Substitutions in a minibinder against a bacterial zinc finger protein

The surface this binder covers spans loops, a short strand and helices, mixing charged side chains with aromatic ones. It belongs to a bacterial DNA topoisomerase type IA zinc finger domain-containing protein. The 63-residue minibinder meets it mainly through its first helix, with further contacts from a loop and the second helix.

Target sequence: MKRKSNRGKVWNPRGTSGQVRCHCGCPAVLRSAEGICRTYRPGAKVYVCSGYPACDSFVMAHPGTLEPMGTLAPPGLRRLRYEAHQQFDQLHKSGLMTRREAYQWLSYTTQAPMSHAHIGHLGEYYCRVVIRESRKLLAQRTGAA

Starting binder: MSKRERERELSELESRVFRIHEEIDGEILSDPSLSQEEKDRQVRSLDRLEDQIEQIIEALKAA

Backbone model:
Amino acid sequence: MKRKSNRGKVWNPRGTSGQVRCHCGCPAVLRSAEGICRTYRPGAKVYVCSGYPACDSFVMAHPGTLEPMGTLAPPGLRRLRYEAHQQFDQLHKSGLMTRREAYQWLSYTTQAPMSHAHIGHLGEYYCRVVIRESRKLLAQRTGAA
Amino acid sequence: MSKRERERELSELESRVFRIHEEIDGEILSDPSLSQEEKDRQVRSLDRLEDQIEQIIEALKAA
Repeated sequence: MKRKSNRGKVWNPRGTSGQVRCHCGCPAVLRSAEGICRTYRPGAKVYVCSGYPACDSFVMAHPGTLEPMGTLAPPGLRRLRYEAHQQFDQLHKSGLMTRREAYQWLSYTTQAPMSHAHIGHLGEYYCRVVIRESRKLLAQRTGAA
Repeated sequence: MSKRERERELSELESRVFRIHEEIDGEILSDPSLSQEEKDRQVRSLDRLEDQIEQIIEALKAA
């Protein structure tokens, strides 16, 4: 009955009123990004841990639908997600593969269906996997090893 | 700027770049109501913004 762990993927069920929850157990609050993070989009919304500022975890909301763009992330995970995306983005920007192929690769690499193959859903483990495996592919292109 | 202030600014700028990537890949390119010409224009605009932010990130890391 034991299954492979769902490493780096966290089901973030809505609470009793449809609210998203932080990994720390507190409900998330949907609010203006003002005072939480700078954004280029006026009127941007974020899901912030209700324990802010002691728990500094948040994730942006999609414009229009206001669904969370991923799971709430503390600063360390936000930095890992940035690094993972920078390395992942180079897979298609370098010409190694197409953008479609890069997302197929991401889906395979993180064991996520295409509909959920987004770095914003990854925990620390899968962010590190993406960084490592992207670097390996890019290094093979340069012959660095 | 103190080390703590620099780290906070870097974290914010890195988060902005990540959000730009998510907008391109998650919103613009997948939007069926946008023509390919509109998608190309919006992506070019966001790519330019991302490049500007990355230059600031690199400058802060060098300080």

All structures and outcomes here are computed, and none is confirmed by experiment. Each variant carries substitutions in the binder and is compared with the running best, initially the starting design.

How does I20A affect recognition of the target? Predicted recognition suffers greatly. In the first helix, binder I20 rests against target Y40, whereas the alanine variant cannot be placed reliably. Alanine is probably too small to supply that hydrophobic packing.

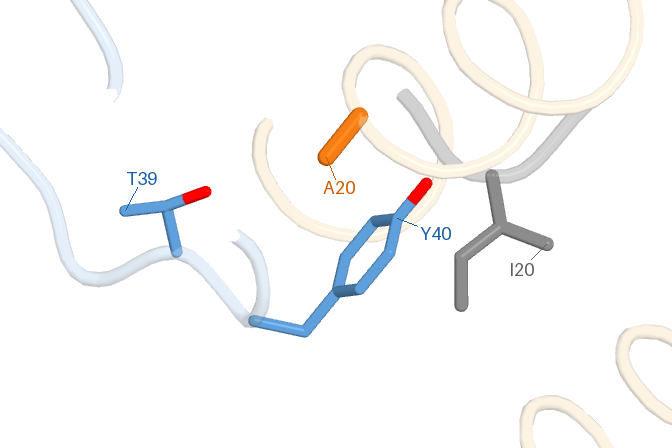
I20A overlaid on the earlier pose near target T39 and Y40, with the old side chain gray, the new one orange and target residues blue. Here and below, any dashes link polar atoms that lie close in one sampled model; a bond that most other predictions lack is treated as absent in the text.

In the model, does E22D/D25E/E27D tighten or loosen the complex? It loosens it considerably. Originally, binder E22 touches target M69, binder E27 touches target P63, and binder D25 forms a salt bridge with target R99 and a hydrogen bond with Y103. The variant has no dependable pose. All charges are preserved, so side-chain length likely matters somewhere in this first-helix group.

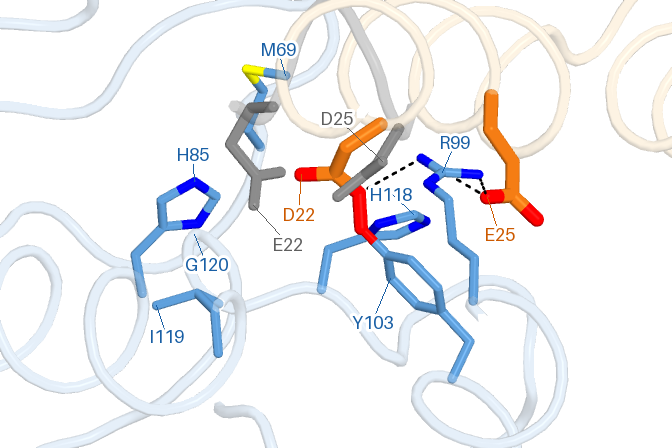
D25E and E22D with target M69, H85, R99, Y103 and H118.

Hypothetically, would V17L make binding worse or better? Much worse, by prediction. Binder V17 sits against the ring of target Y82, and with leucine no convincing arrangement emerges. Both are hydrophobic, which suggests that the longer, differently branched leucine fits the space poorly.

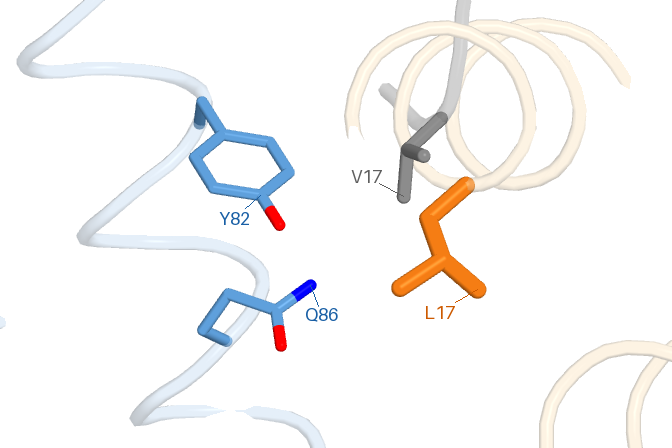
V17L beside target Y82 and Q86.

What is the net effect of E12L on binding? A predicted net loss. Binder E12, in the first helix, only grazes target R38, yet leucine leaves the binder's placement uncertain. An acid may suit the nearby arginine, but so faint a contact explains little.

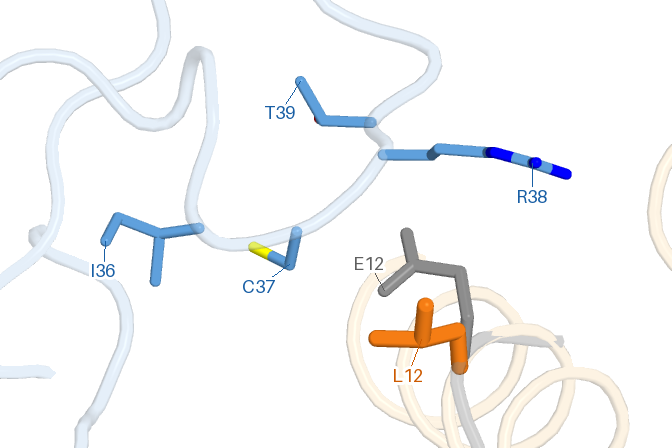
E12L overlaid on the earlier pose near target I36, C37, R38 and T39.

What does D25E alone do to recognition? Recognition is predicted to suffer badly. Binder D25 engages target R99 and Y103, while the glutamate variant finds no reliable pose. An extra methylene may push the carboxylate out of position, which could be enough to explain the earlier triple variant.

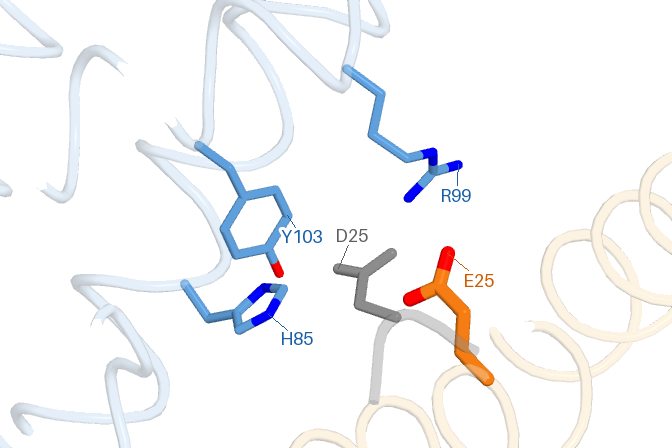
D25E overlaid on the earlier pose near target H85, R99 and Y103.

Does R16E tighten or loosen the modelled complex? It tightens it, and this variant becomes the running best. Binder R16 lies against target R38, putting positive charges together. Glutamate keeps the packing and adds a salt bridge. Turning repulsion into attraction plausibly outweighs the loss of the bridge between binder E50 and target K93.

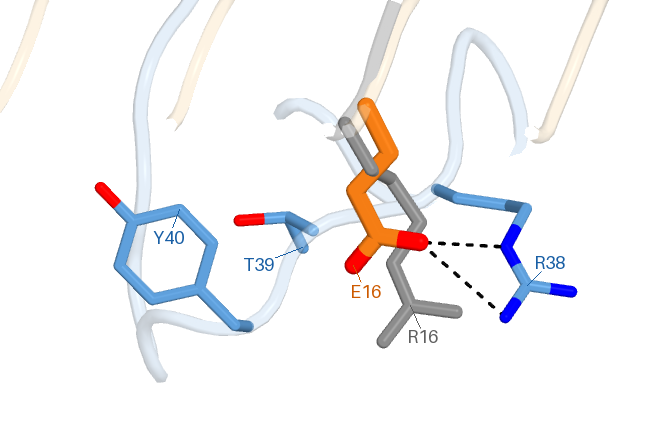
R16E with target R38, T39 and Y40.

Would E14I make this a worse or a better binder? Far worse, in the prediction. Binder E14, in the first helix, pairs with target R79 and leans on Y82; with isoleucine, the docking becomes uncertain. The site may need a flexible, polar side chain despite its aromatic neighbour.

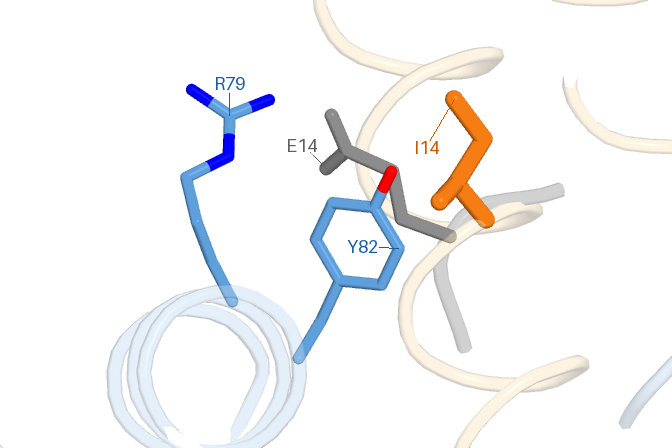
E14I overlaid on the earlier pose near target R79 and Y82.

What is the net effect when the running best acquires E27H? A large loss in predicted binding. Late in the first helix, binder E27 hydrogen-bonds to target H62 and packs against both H62 and P63. Histidine retains only the P63 contact, and binder I20 also leaves target Y40. The ring may be a poor partner for target H62, unsettling the helix more widely.

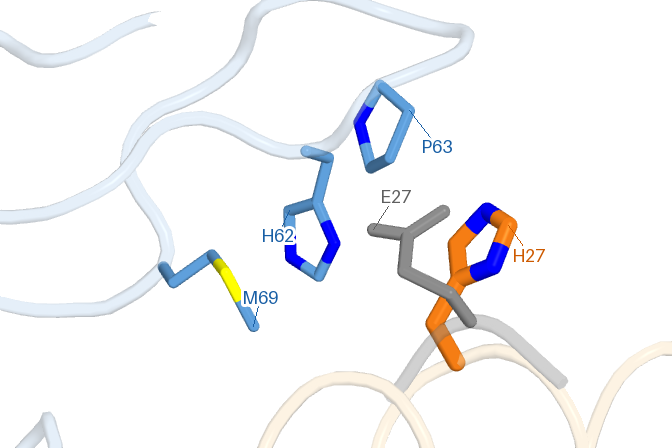
E27H with target H62, P63 and M69.

How does recognition respond to E9I? It falls sharply in the model. Binder E9, early in the first helix, forms a salt bridge with target R38, whereas isoleucine makes no lasting contact. New contacts elsewhere, including binder S15 against target F58, apparently cannot compensate.

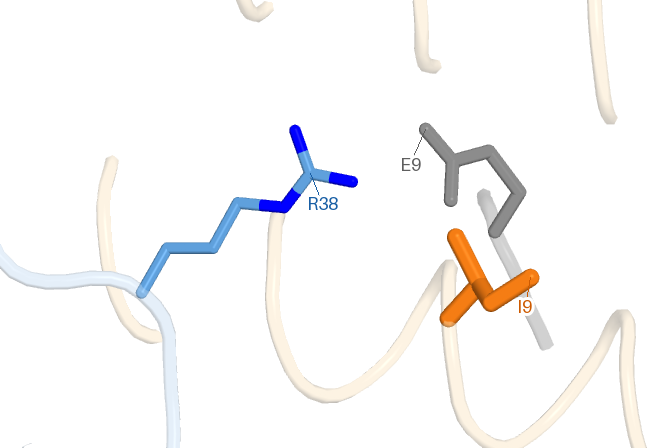
E9I beside target R38.

Is the computed complex tighter or looser with I24R? Looser. Binder I24, in the first helix, just brushes target R99. Arginine gains a salt bridge to target D89 but approaches the target's positive K93 and R99, while binder F18 and I20 lose packing against target tyrosines. Repulsion and rearrangement may cost more than the bridge returns.

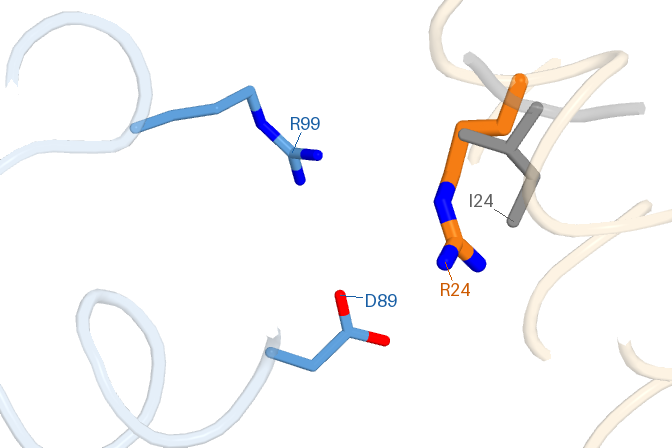
I24R with target D89 and R99.

Would binding be expected to worsen or improve with E23Q? To worsen greatly. Binder E23, in the first helix, makes a salt bridge with target R41 and a hydrogen bond with Y40. Glutamine keeps only packing against R41. Since the side chains are similar in size, the missing charge is the likely cause.

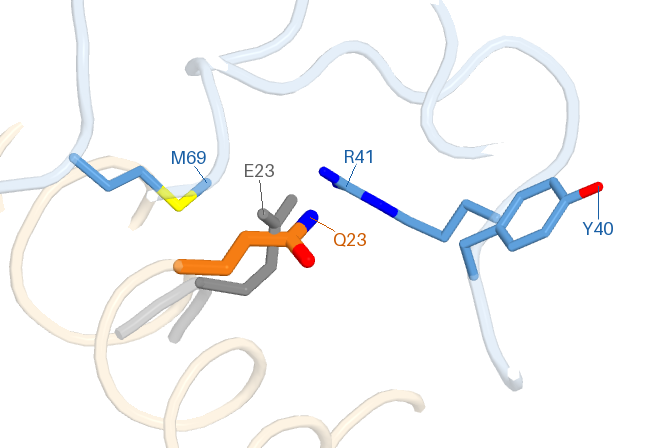
E23Q with target Y40, R41 and M69.

What does S15D do to binding overall? It gives a predicted net gain and joins R16E in the running best. Binder S15 scarcely reaches target R78, but aspartate forms a salt bridge with it, probably driving the gain. Along the same helix, binder R19 shifts its hydrogen bonding from target R38 to T39, and binder E22 regains contact with target M69.

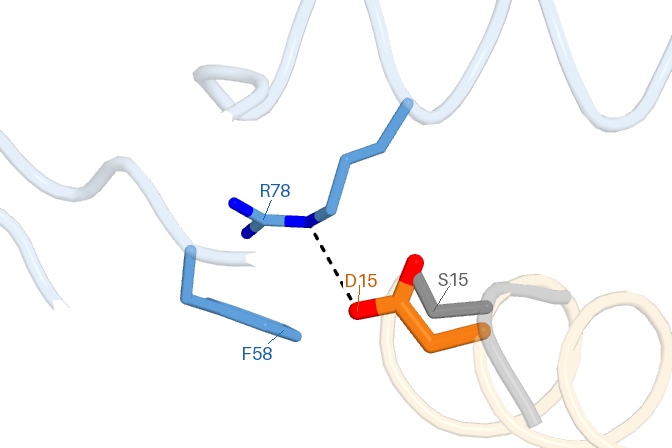
S15D with target F58 and R78.

How is recognition affected by R19D? Predicted recognition deteriorates severely. Binder R19 lies against target C37 and M60 and hydrogen-bonds to the side chain and backbone of T39. The aspartate variant has no trustworthy pose. Aspartate lacks arginine's reach and hydrogen-bond donors, which seem to matter even on this positively charged stretch of target.

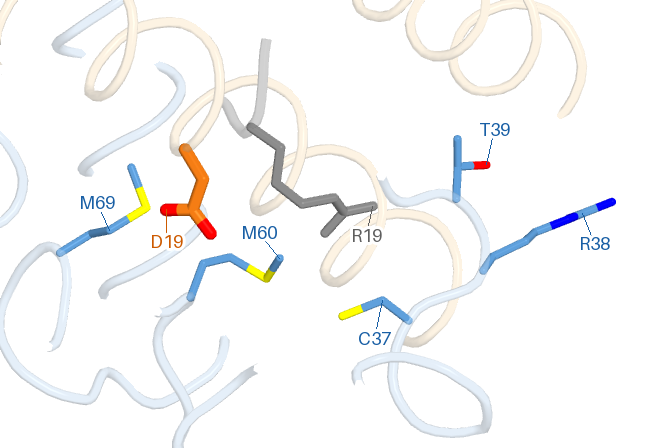
R19D with target C37, R38, T39, M60 and M69.

In the model, does E9Q tighten or loosen the complex? It loosens it greatly. The salt bridge from binder E9 to target R38 disappears, and glutamine finds no steady partner. With both polar and hydrophobic replacements losing, negative charge appears to be what this position needs.

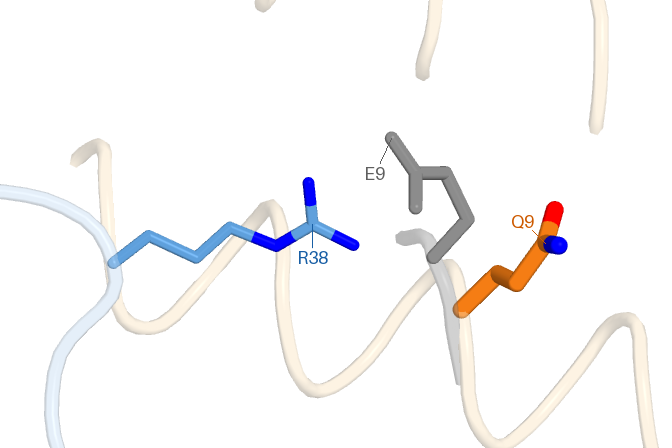
E9Q beside target R38.

Hypothetically, would H21F/L29Y/S30F make binding worse or better? Far worse, as computed. Binder H21 packs against target H85 and hydrogen-bonds to Q86 and D89. In the binder's loop, L29 touches target R99 and S30 has no stable contact. The variant cannot be positioned with confidence. Phenylalanine cannot make histidine's hydrogen bonds, a possible cause that this combination does not isolate.

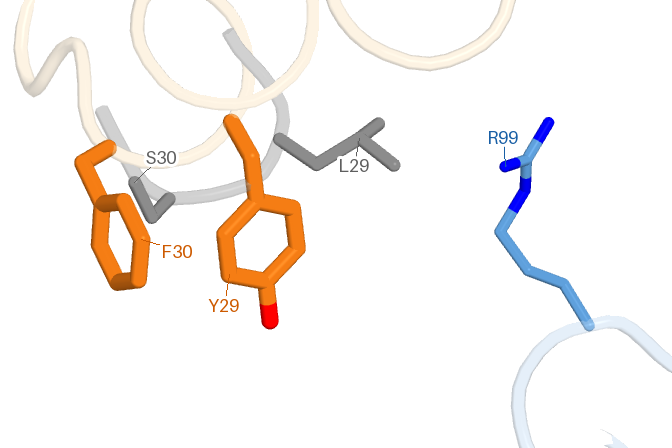
L29Y and S30F overlaid on the earlier pose near target R99.

What is the net effect of L29Y alone? Essentially none is predicted, and the running best keeps leucine. Either side chain rests against target R99, so this loop position seems tolerant, and L29Y by itself is unlikely to explain the preceding loss.

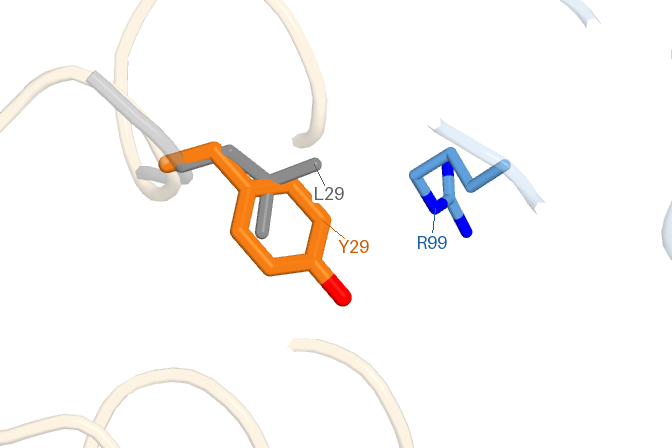
L29Y beside target R99.

What happens to recognition with E14F/D25W/G26Y? It suffers heavily in the prediction. Beforehand, binder E14 pairs with target R79, binder D25 engages target H85, R99 and Y103, and binder G26 lightly touches target H62. With the aromatics, no clear binding arrangement remains. Crowding and lost polar contacts are both plausible, and no single substitution can be blamed.

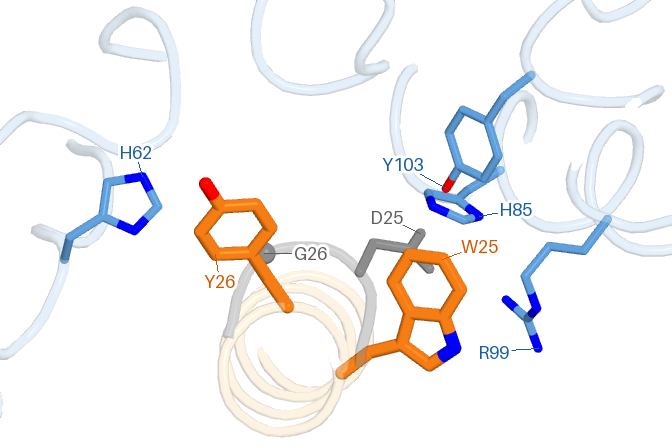
D25W and G26Y overlaid on the earlier pose near target H62, H85, R99 and Y103.

Does I24V tighten or loosen the modelled complex? It loosens it. Isoleucine and valine both merely skim target R99, and binder E12 even gains a salt bridge to target R38. The contacts do not explain this loss.

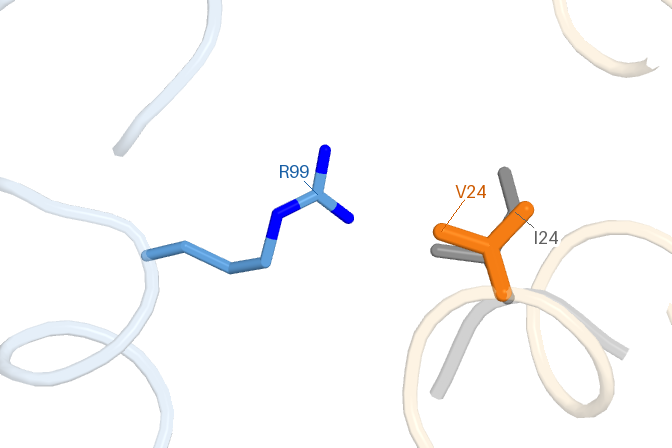
I24V beside target R99.

Would E14Q/S30F/E50K make binding worse or better? Better, by prediction, and all three substitutions are carried forward. Binder Q14 keeps the packing against target Y82 but gives up the bridge to R79. Binder F30 reaches target Y103 and H118, where serine had no steady contact. In the second helix, binder E50 is attracted to target K93 and repelled by D89; lysine reverses both relationships. Binder D47 and D51 also gain bridges to target R99 and K93, respectively, while binder D25 loses its bridge to R99. The new packing and rearranged charges may both help, but their shares cannot be separated.

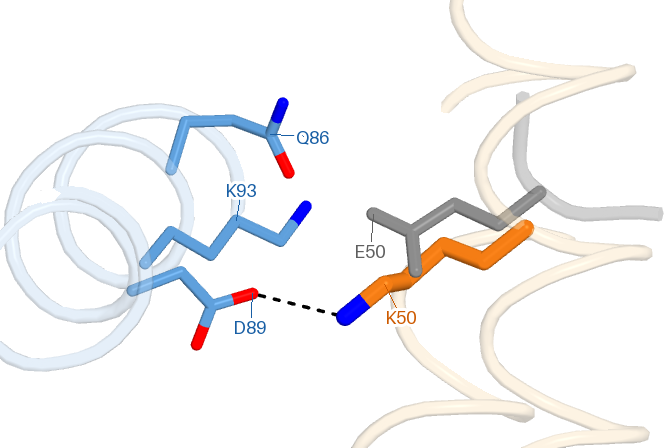
E50K with target Q86, D89 and K93.

The overall best design is E14Q/S15D/R16E/S30F/E50K. It has a confidently modelled interface and is predicted to bind far better than the start.

Final binder: MSKRERERELSELQDEVFRIHEEIDGEILFDPSLSQEEKDRQVRSLDRLKDQIEQIIEALKAA

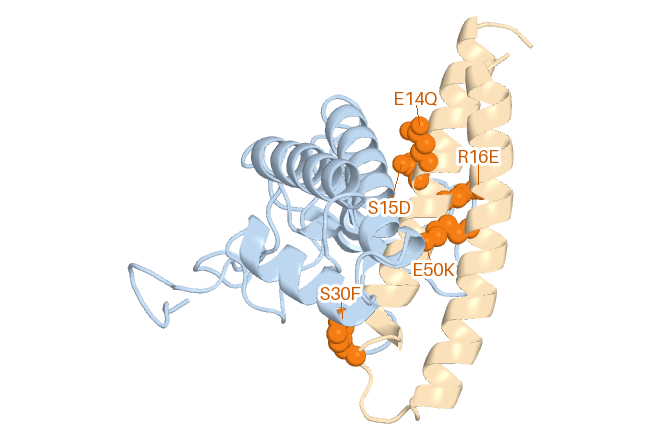
The final complex, with the target pale blue, the binder pale orange and side chains that differ from the start as orange spheres.

Against this target, the predictions favor a first helix that presents acids to the target's arginines: binder E9 and E16 to R38, D15 to R78, and E23 and E27 to R41. Among these acids, they favor binder R19, with its long reach and hydrogen bonds to target T39. Size appears important at binder V17, against target Y82, and at binder D25, against target Y103. Isoleucine is preferred to the replacements tried at binder positions 20 and 24, although neither makes a steady contact in the final complex.

The favored design also sets binder F18 and H21 against target H85, polar Q14 against target Y82, aromatic F30 against target Y103 and H118, and positive K50 by target D89, though none of these choices is tested alone. The predictions argue against neutralising binder E9 or E23, putting histidine at 27, lengthening V17 or D25, making position 19 acidic, or placing hydrophobic side chains at 12 or 14.